Fitting an antibody to a streptococcal acetyltransferase

The surface this antibody covers runs along an exposed helix, around the loop at its end, and across to a neighboring helix and loop. It mixes hydrophobic side chains with polar ones, including several arginines. It belongs to a putative GNAT-family acetyltransferase from Streptococcus.

The target sequence is: MLYREIQDSDIERLEELYQKEKWTSFKSHMIQSLKDKSHWVIAEEDGNICGFARYITDGVLTVYLCELIVATDFRQQGIGRSLIQEIFSRHVGLRIDLASFNDDFYDRLSFRKIGSAYRNYGERNTDS

The binder is an antibody Fv, a pair of heavy-chain and light-chain variable domains, and it starts as: VH: QVQLVQSGAEVKKPGASVKVSCKASGYNVSTLIIHWVRQAPGQGLEYMGWITINYGKTNYAQKFQGRVTMTRDTSISTVYMEVRRLRSDDTAVYYCATLFMEFDVWGQGTLVTVSS VL: DIVMTQSPSSLSASVGDRVTITCRASQNIEWALHWYQHEPGKAPKLLIYAADRLKGGVTSRFSGSGSGTDFTLTISTLQPEDFATYYCLQLYGILHTFGGGTKVDIK

The two are predicted to dock like this:
């Protein structure tokens, strides 16, 4: 299993992974726009993308884990844990914050609930 | 599951160097951070530093700065910890470990004896 | 460096006793603390991770509590196999630090 940076050739397969998780706003053009504005870890074996993580960071204190997806056929092999470990190895000493949709997974990785996640959008202009 | 296997015991004279190996085997070992810990006779556990297998990034506890070097060979998933200018108080059992939350795996330990 | 002050350095106890061991960190380390059991000639054995979470396969007579700077390991009913040395380890800093250890001996 190779843990590597995102490449342009990954985008079509990444879209498939997002769609299978019902994250339908992650179309190829959105992923292309995000590619250079965030950080990615791609888990690959024999040319197959087995999972990935996307995160943002200030490089000083905080990594925010935006998405972590493991392909259905590759689950229960420790890939999610290895994606997290790879992020820690890139950013030793930084904390990882996230909004969890799978509390049991993150609890096993020593994450602790520190509060509630809130989402709002800036003013949305229907005329734009 | 991950396993860590260390090189065998060594006897050295003061002023020499020792290089202890730690081979990681198992699934997804390339993402590991390998930590080194030692215990001198009659003493507590002492943290030495860490190395990332994937990137070869290192950090050393202040006591070991300038005398300890950690390296890796990604092709065989092995890290090395070298102590230079050995003194008699470097006699200890040296351990490598993952220390990643619940996934805590330790090597079997390597006895290094420094005697004249 | 984050200094870990572990107390007591040694204690004597009988089988069946409740044993309490403490660690104090020189700064807030949140919950980034492990507890280890160590016997000479063996690698350290993880008992408790993230301050209060029991490692899988470890007997439930071990428990951990605390956060921030003050942490406690408790052995509810001491057994013959529990006579060992115990260490806390902080994992908050970029470099980790062991406490000085607590040797638990037969009274």
């Amino acid at each position: 299993m190779l843990y590597r940076e995102i490449q342009d050739s990954d985008i079509e397969r990444l879209e498939e992974l997002y769609q299978k998780e019902k994250w339908t706003s992650f179309k190829s053009h959105m992923i292309q726009s995000l590619k250079d504005k965030s950080h990615w870890v791609i888990a690959e074996e024999d040319g197959n993308i087995c999972g990935f993580a996307r995160y943002i960071t200030d490089g000083v204190l905080t990594v925010y884990l935006c998405e972590l997806i493991v392909a259905t056929d590759f689950r229960q092999q420790g890939i999610g844990r290895s994606l997290i470990q790879e992020i820690f190895s890139r950013h030793v000493g930084l904390r990882i914050d996230l909004a969890s949709f799978n509390d049991d997974f993150y609890d096993r990785l020593s994450f602790r609930k520190i509060g509630s996640a809130y989402r709002n959008y800036g003013e949305r202009n229907t005329d734009s | 599951q991950v396993q860590l296997v260390q090189s065998g015991a060594e006897v050295k004279k003061p002023g020499a160097s020792v290089k202890v190996s730690c081979k990681a085997s198992g699934y997804n070992v390339s993402t590991l951070i390998i930590h080194w810990v030692r215990q001198a006779p009659g003493q507590g556990l002492e943290y030495m530093g860490w190395i990332t297998i994937n990137y070869g990034k290192t950090n050393y506890a202040q006591k070991f700065q300038g005398r300890v070097t950690m390296t890796r060979d990604t092709s065989i998933s092995t890290v090395y910890m070298e102590v230079r200018r050995l003194r008699s108080d470097d006699t200890a059992v040296y351990y490598c470990a993952t220390l990643f939350m619940e996934f805590d795996v330790w090597g079997q330990g390597t006895l290094v004896t420094v005697s004249s | 460096d984050i200094v870990m002050t572990q107390s007591p350095s040694s204690l004597s106890a009988s089988v069946g006793d409740r044993v309490t061991i403490t660690c104090r960190a020189s700064q807030n380390i949140e919950w980034a603390l492990h507890w280890y059991q160590h016997e000479p000639g063996k690698a350290p054995k993880l008992l408790i991770y993230a301050a209060d979470r029991l490692k899988g396969g470890v007997t439930s007579r071990f428990s951990g509590s605390g956060s921030g700077t003050d942490f406690t390991l408790t052995i509810s009913t001491l057994q013959p196999e529990d006579f060992a040395t115990y260490y806390c380890l902080q994992l908050y800093g970029i470099l980790h630090t062991f406490g000085g250890g607590t040797k638990v001996d037969i009274k």

Residues are numbered sequentially along each chain, without an antibody numbering scheme. Nothing here has been measured: the structures and the effects on binding are all a model's predictions. Each mutant is built on the best design so far, called the reference, and compared with it.

Is the antibody a worse binder after heavy-chain F100L and M101F? Yes, it is predicted to bind worse, so the starting design remains the reference. Heavy-chain Phe100, in CDR-H3, rests against the target's Arg81, Ile84, Gln85 and Phe88, whereas leucine reaches only Gln85 and Leu109. Next door, phenylalanine keeps the methionine's contacts with target Leu109 and Ser110 but misses Phe88. Heavy-chain Glu102 and Phe103 pick up target Arg108, which apparently cannot make up for the thinner coverage of the hydrophobic patch. Either change could be responsible.

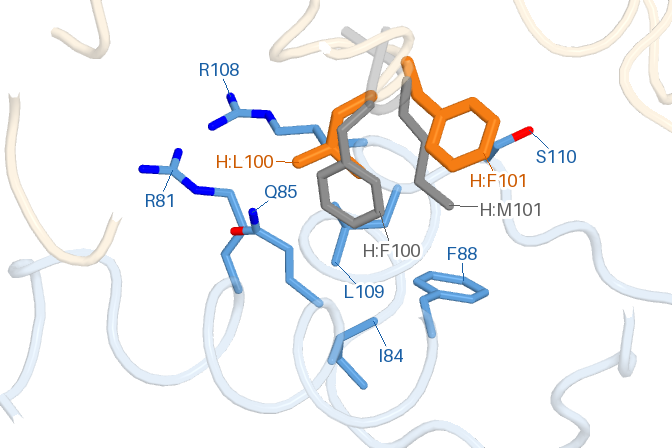
Heavy-chain F100L and M101F, with old side chains in gray, new ones in orange, and target residues including Ile84, Phe88 and Leu109 in blue. These views use one predicted model apiece and draw its polar contacts as dashes; the discussion ignores those that don't recur across predictions.

Does binding drop with heavy-chain Y27F? No, it holds about steady in the prediction, and the change is not adopted. This CDR-H1 tyrosine lies against target Gln77 and hydrogen-bonds to it. Phenylalanine gives up the bond but touches both Gln77 and Gly78, which looks like an even trade.

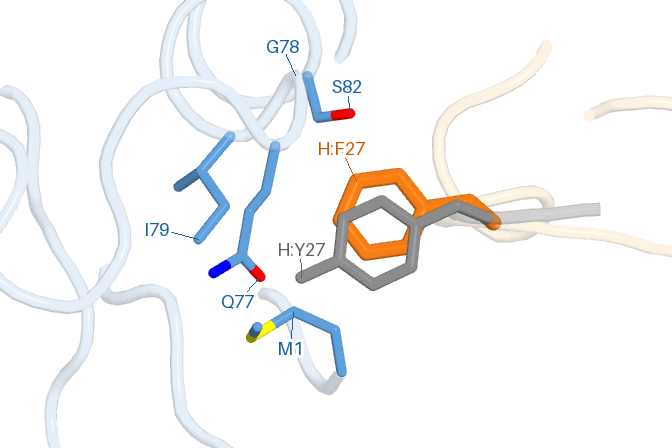
Heavy-chain Y27F beside target Gln77 and Gly78.

Does heavy-chain N28D do anything to binding at all? Yes, it strengthens predicted binding, and this mutant becomes the reference. The contacts do not explain why. At this CDR-H1 position, asparagine and aspartate both touch and hydrogen-bond to target Tyr3 and Ser82, and heavy-chain Tyr27 even loosens its contact with target Gln77. One possibility is that a charged carboxylate accepts hydrogen bonds from those hydroxyl groups better than a neutral amide does.

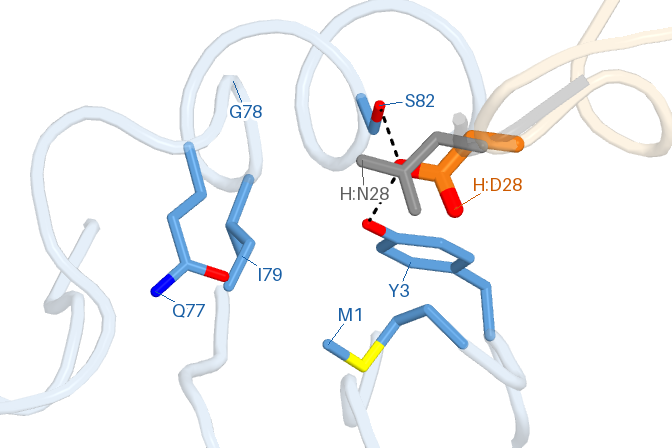
Heavy-chain N28D with target Tyr3 and Ser82.

Would heavy-chain D28P make binding weaker or stronger? Weaker, the model expects, so Asp28 stays. Proline still touches target Tyr3, but its side chain cannot hydrogen-bond, and the bonds to Tyr3 and Ser82 disappear. Farther off, heavy-chain Lys57 loses its bond to the backbone of target Arg90. Nonpolar contact alone seems a poor substitute at this hydroxyl-lined spot.

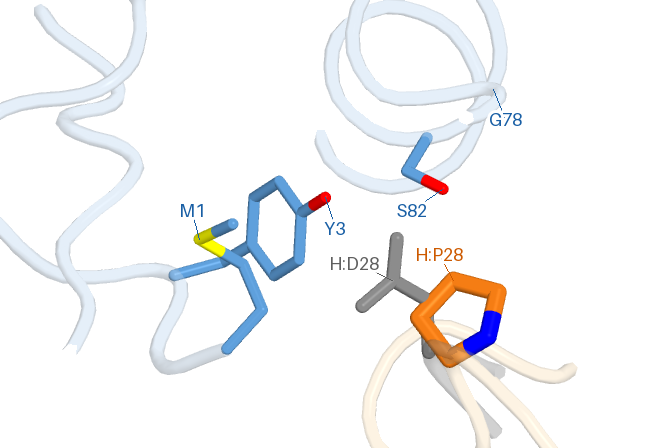
Heavy-chain D28P near target Tyr3, Gly78 and Ser82.

Should a mutant with heavy-chain Y55L and light-chain I94N keep, gain or lose binding? It is expected to gain, and both changes enter the reference. In CDR-H2, heavy-chain Tyr55 contacts target Glu86, Ser89 and Arg90, hydrogen-bonding to the glutamate and the arginine. Leucine simply leans on Arg90. In CDR-L3, light-chain Ile94 only grazes target Val92, while asparagine hydrogen-bonds to its backbone. Giving that exposed loop backbone a polar partner may be the benefit, but neither change is tested alone.

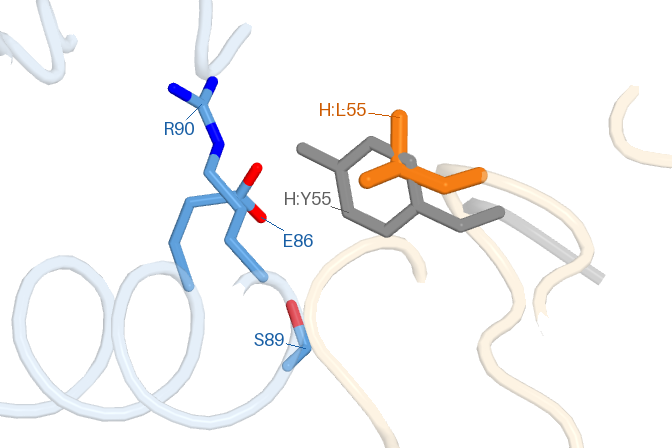
Heavy-chain Y55L with target Glu86, Ser89 and Arg90.

Is heavy-chain I33Y an improvement on the reference? No, it is a large step backward in predicted binding, and it is dropped. Ile33, in CDR-H1, sits against target Ser89 and Val92, where the helix runs into the loop. The mutant cannot be placed reliably on the target, so there are no new contacts to read. A plausible explanation is that the ring needs more room than this site offers.

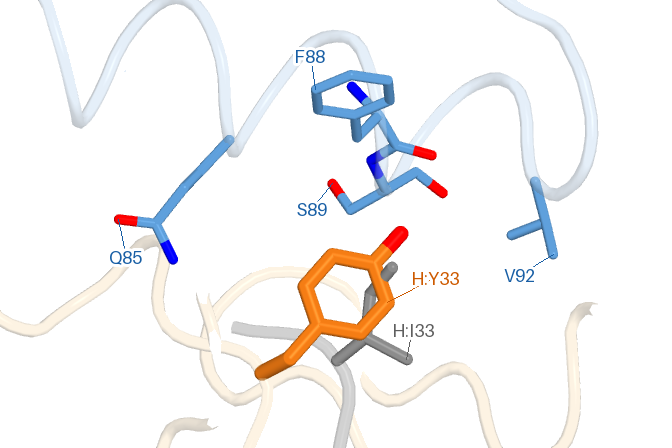
Heavy-chain I33Y near target Phe88, Ser89 and Val92.

Does the antibody bind worse after heavy-chain D28N? Yes, modelled binding is worse, and aspartate is kept. The restored asparagine still touches and hydrogen-bonds to target Tyr3 and Ser82. Heavy-chain Thr31 even adds contact with Ser82 and a backbone hydrogen bond to target Gln85. Again the contacts do not account for the outcome, but aspartate has now come out ahead in two backgrounds, which supports a role for its charge.

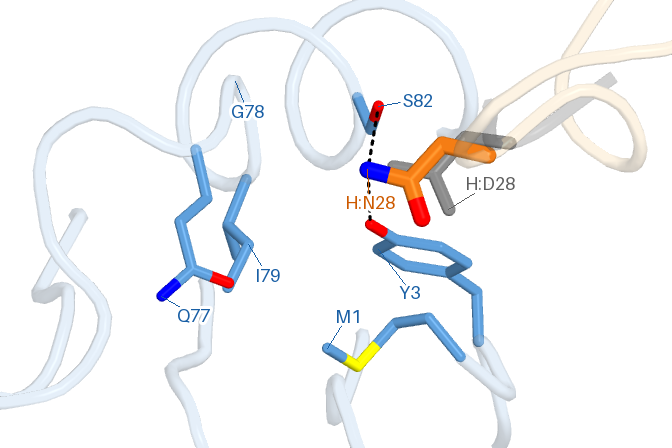
Heavy-chain D28N beside target Tyr3 and Ser82.

Take heavy-chain F100Y together with light-chain N94V: does binding drop? Yes, it drops in the model, and neither is retained. The tyrosine keeps the phenylalanine's contacts with target Gln85 and Phe88 but loses Leu109. The valine cannot make the asparagine's bond to the backbone of target Val92 and merely brushes Val92 and Gly93. Heavy-chain Thr31 also switches from side chain to backbone in bonding to target Gln85. The cost could come from a hydroxyl at a hydrophobic patch, from the missing light-chain bond, or from both.

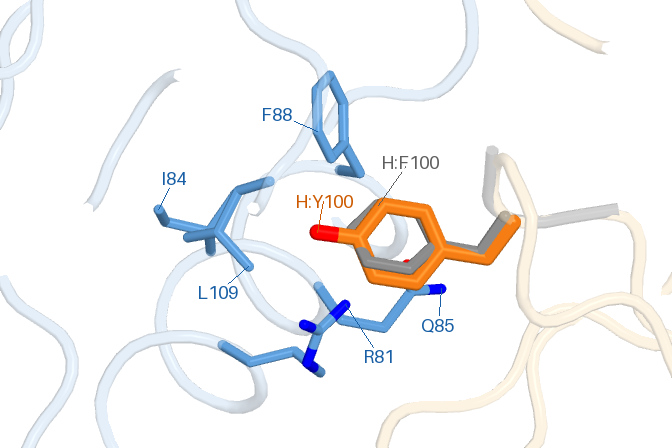
Heavy-chain F100Y among target Ile84, Gln85, Phe88 and Leu109.

Do heavy-chain T31R and light-chain Y49L affect binding? Yes, they are predicted to weaken it greatly, and the reference stands. Thr31, in CDR-H1, nestles among target Tyr3, Gln85 and Glu86 and hydrogen-bonds to Gln85. Arginine keeps those neighbors but bonds instead to the side chain and backbone of target Ser82. Meanwhile heavy-chain Asp28 loses its bond to Tyr3 and its close fit against Ser82, as though crowded out.

In the light-chain framework, leucine hardly reaches target Ser110, where Tyr49 rests, and light-chain Arg53 loses its bond to the backbone of target Asp107. With losses on both chains, the blame cannot be assigned to one change.

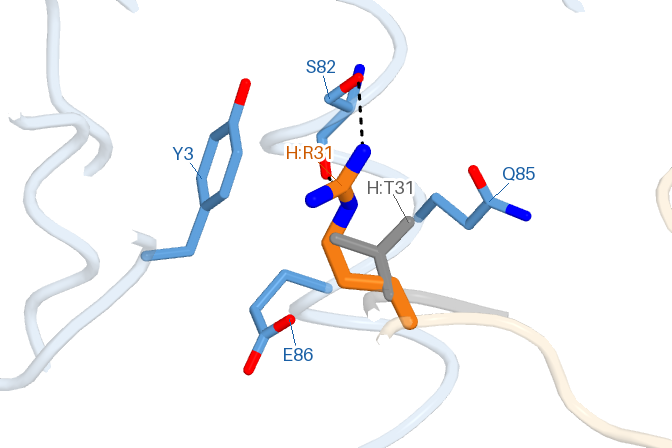
Heavy-chain T31R with target Tyr3, Ser82, Gln85 and Glu86.

Would the heavy-chain T31Y mutant bind more weakly or more strongly than the reference? Far more weakly, by prediction, so Thr31 stays. Threonine's fit among target Tyr3, Gln85 and Glu86 gives way to a complex too uncertain to interpret. Together with the arginine mutant, this suggests that position 31 lies too close to the helix for a large side chain.

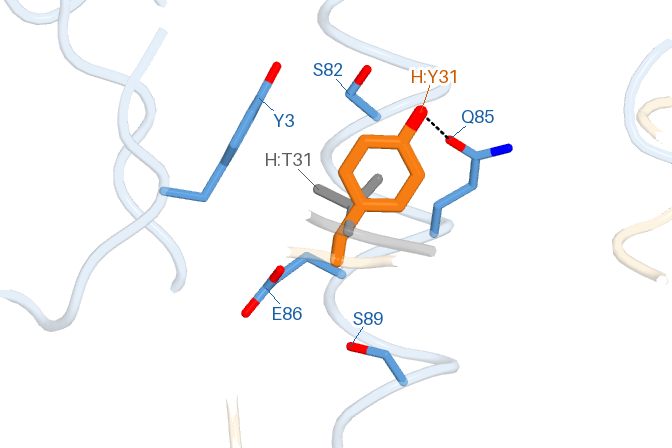
Heavy-chain T31Y near target Tyr3, Gln85, Glu86 and Ser89.

With heavy-chain Y27F and E102P, is binding kept, gained or lost? The model predicts a gain, and both changes join the reference. Tyr27 by now only skims target Gln77, while phenylalanine settles against Gln77 and Gly78. At position 102 in CDR-H3, glutamate and proline alike make only glancing contact with target Arg108 and Ser110. Since Y27F alone is neutral in the starting design, proline may be helping by steadying the loop. The background has changed since then, however, so the credit remains uncertain.

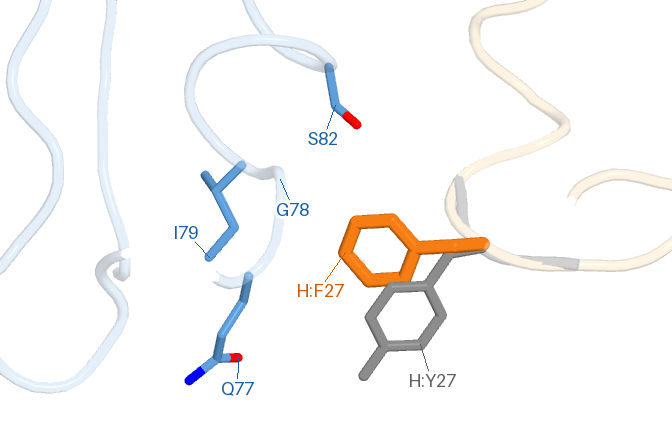
Heavy-chain Y27F with target Gln77, Gly78, Ile79 and Ser82.

Does light-chain D52S improve on the reference? No, it is a predicted step backward and is discarded. Asp52, in CDR-L2, forms a salt bridge with target Arg112, which the neutral serine scarcely touches. Heavy-chain Phe100 also loses contact with target Ile84 and Leu109. The negative charge may be especially useful here because light-chain Arg53 puts another positive charge close to Arg112.

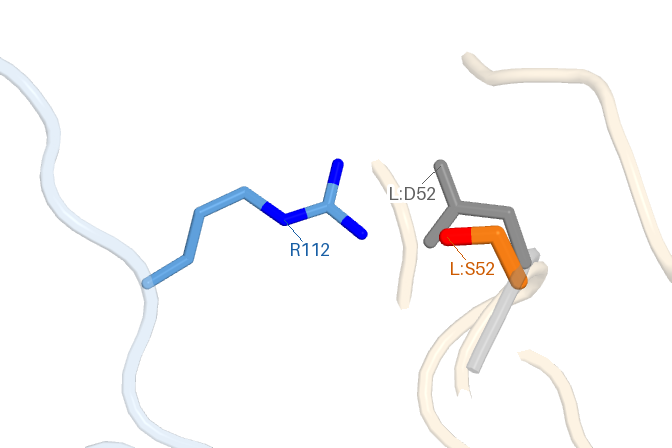
Light-chain D52S beside target Arg112.

Is the binder worse off after heavy-chain P102S? Yes, its computed binding is worse, and proline remains. Both residues sit at the fringe of target Arg108 and Ser110, so the contacts offer no explanation. This single change does show a preference for proline over serine, consistent with a rigid ring holding CDR-H3 in a useful shape.

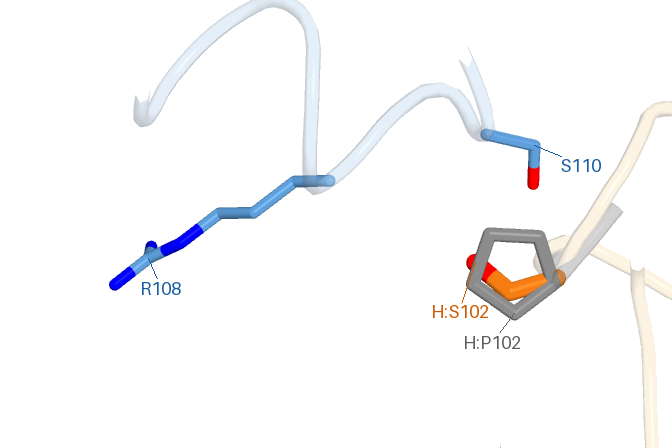
Heavy-chain P102S near target Arg108 and Ser110.

Does binding fall with heavy-chain L32T? Yes, it is predicted to fall, and Leu32 is kept. This CDR-H1 leucine makes little contact with target Gln85, whereas threonine hydrogen-bonds to it. Yet heavy-chain Phe100 loses its contact with target Ile84. Leucine may support the neighboring loop in a way that matters more than the added bond.

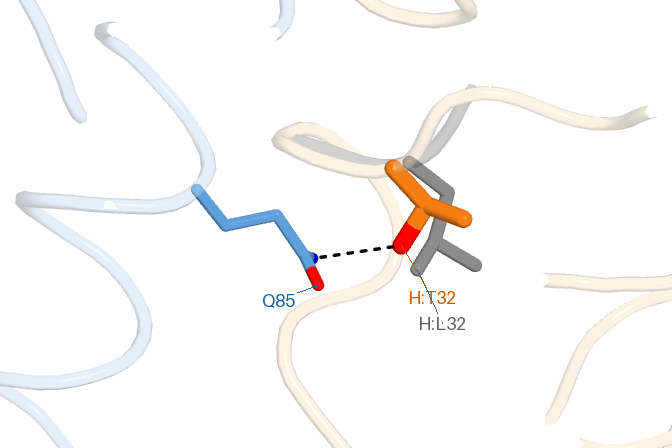
Heavy-chain L32T beside target Gln85.

The best design overall carries heavy-chain Y27F, N28D, Y55L and E102P, plus light-chain I94N. It is predicted to bind far better than the starting design, and its interface is modelled with confidence.

Its sequence is: VH: QVQLVQSGAEVKKPGASVKVSCKASGFDVSTLIIHWVRQAPGQGLEYMGWITINLGKTNYAQKFQGRVTMTRDTSISTVYMEVRRLRSDDTAVYYCATLFMPFDVWGQGTLVTVSS VL: DIVMTQSPSSLSASVGDRVTITCRASQNIEWALHWYQHEPGKAPKLLIYAADRLKGGVTSRFSGSGSGTDFTLTISTLQPEDFATYYCLQLYGNLHTFGGGTKVDIK

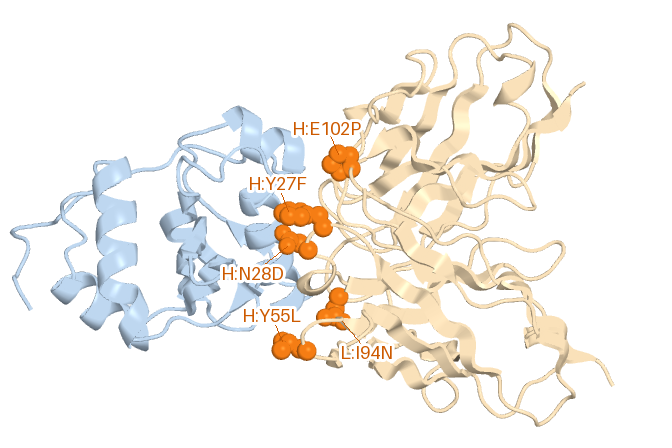
The final complex, with the target in pale blue, the binder in pale orange, and side chains that differ from the start as orange spheres.

Against this target, the predictions favor a hydrophobic center with well-matched polar contacts around it. Heavy-chain Phe100 covers the patch formed by target Ile84, Phe88 and Leu109, probably with support from heavy-chain Leu32 and Pro102. Around it, they favor aspartate at heavy-chain 28 for target Tyr3 and Ser82, and aspartate at light-chain 52 for target Arg112. Light-chain Asn94 at the backbone of target Val92, heavy-chain Leu55 on target Arg90 and heavy-chain Phe27 on target Gln77 and Gly78 also belong to the favored design, though their gains appear only in paired changes.

The predictions argue most strongly against bulk at heavy-chain 31 and 33, where compact threonine and isoleucine fit along the helix. They also disfavor neutralizing either aspartate, or adding a hydrogen bond at the expense of the hydrophobic center.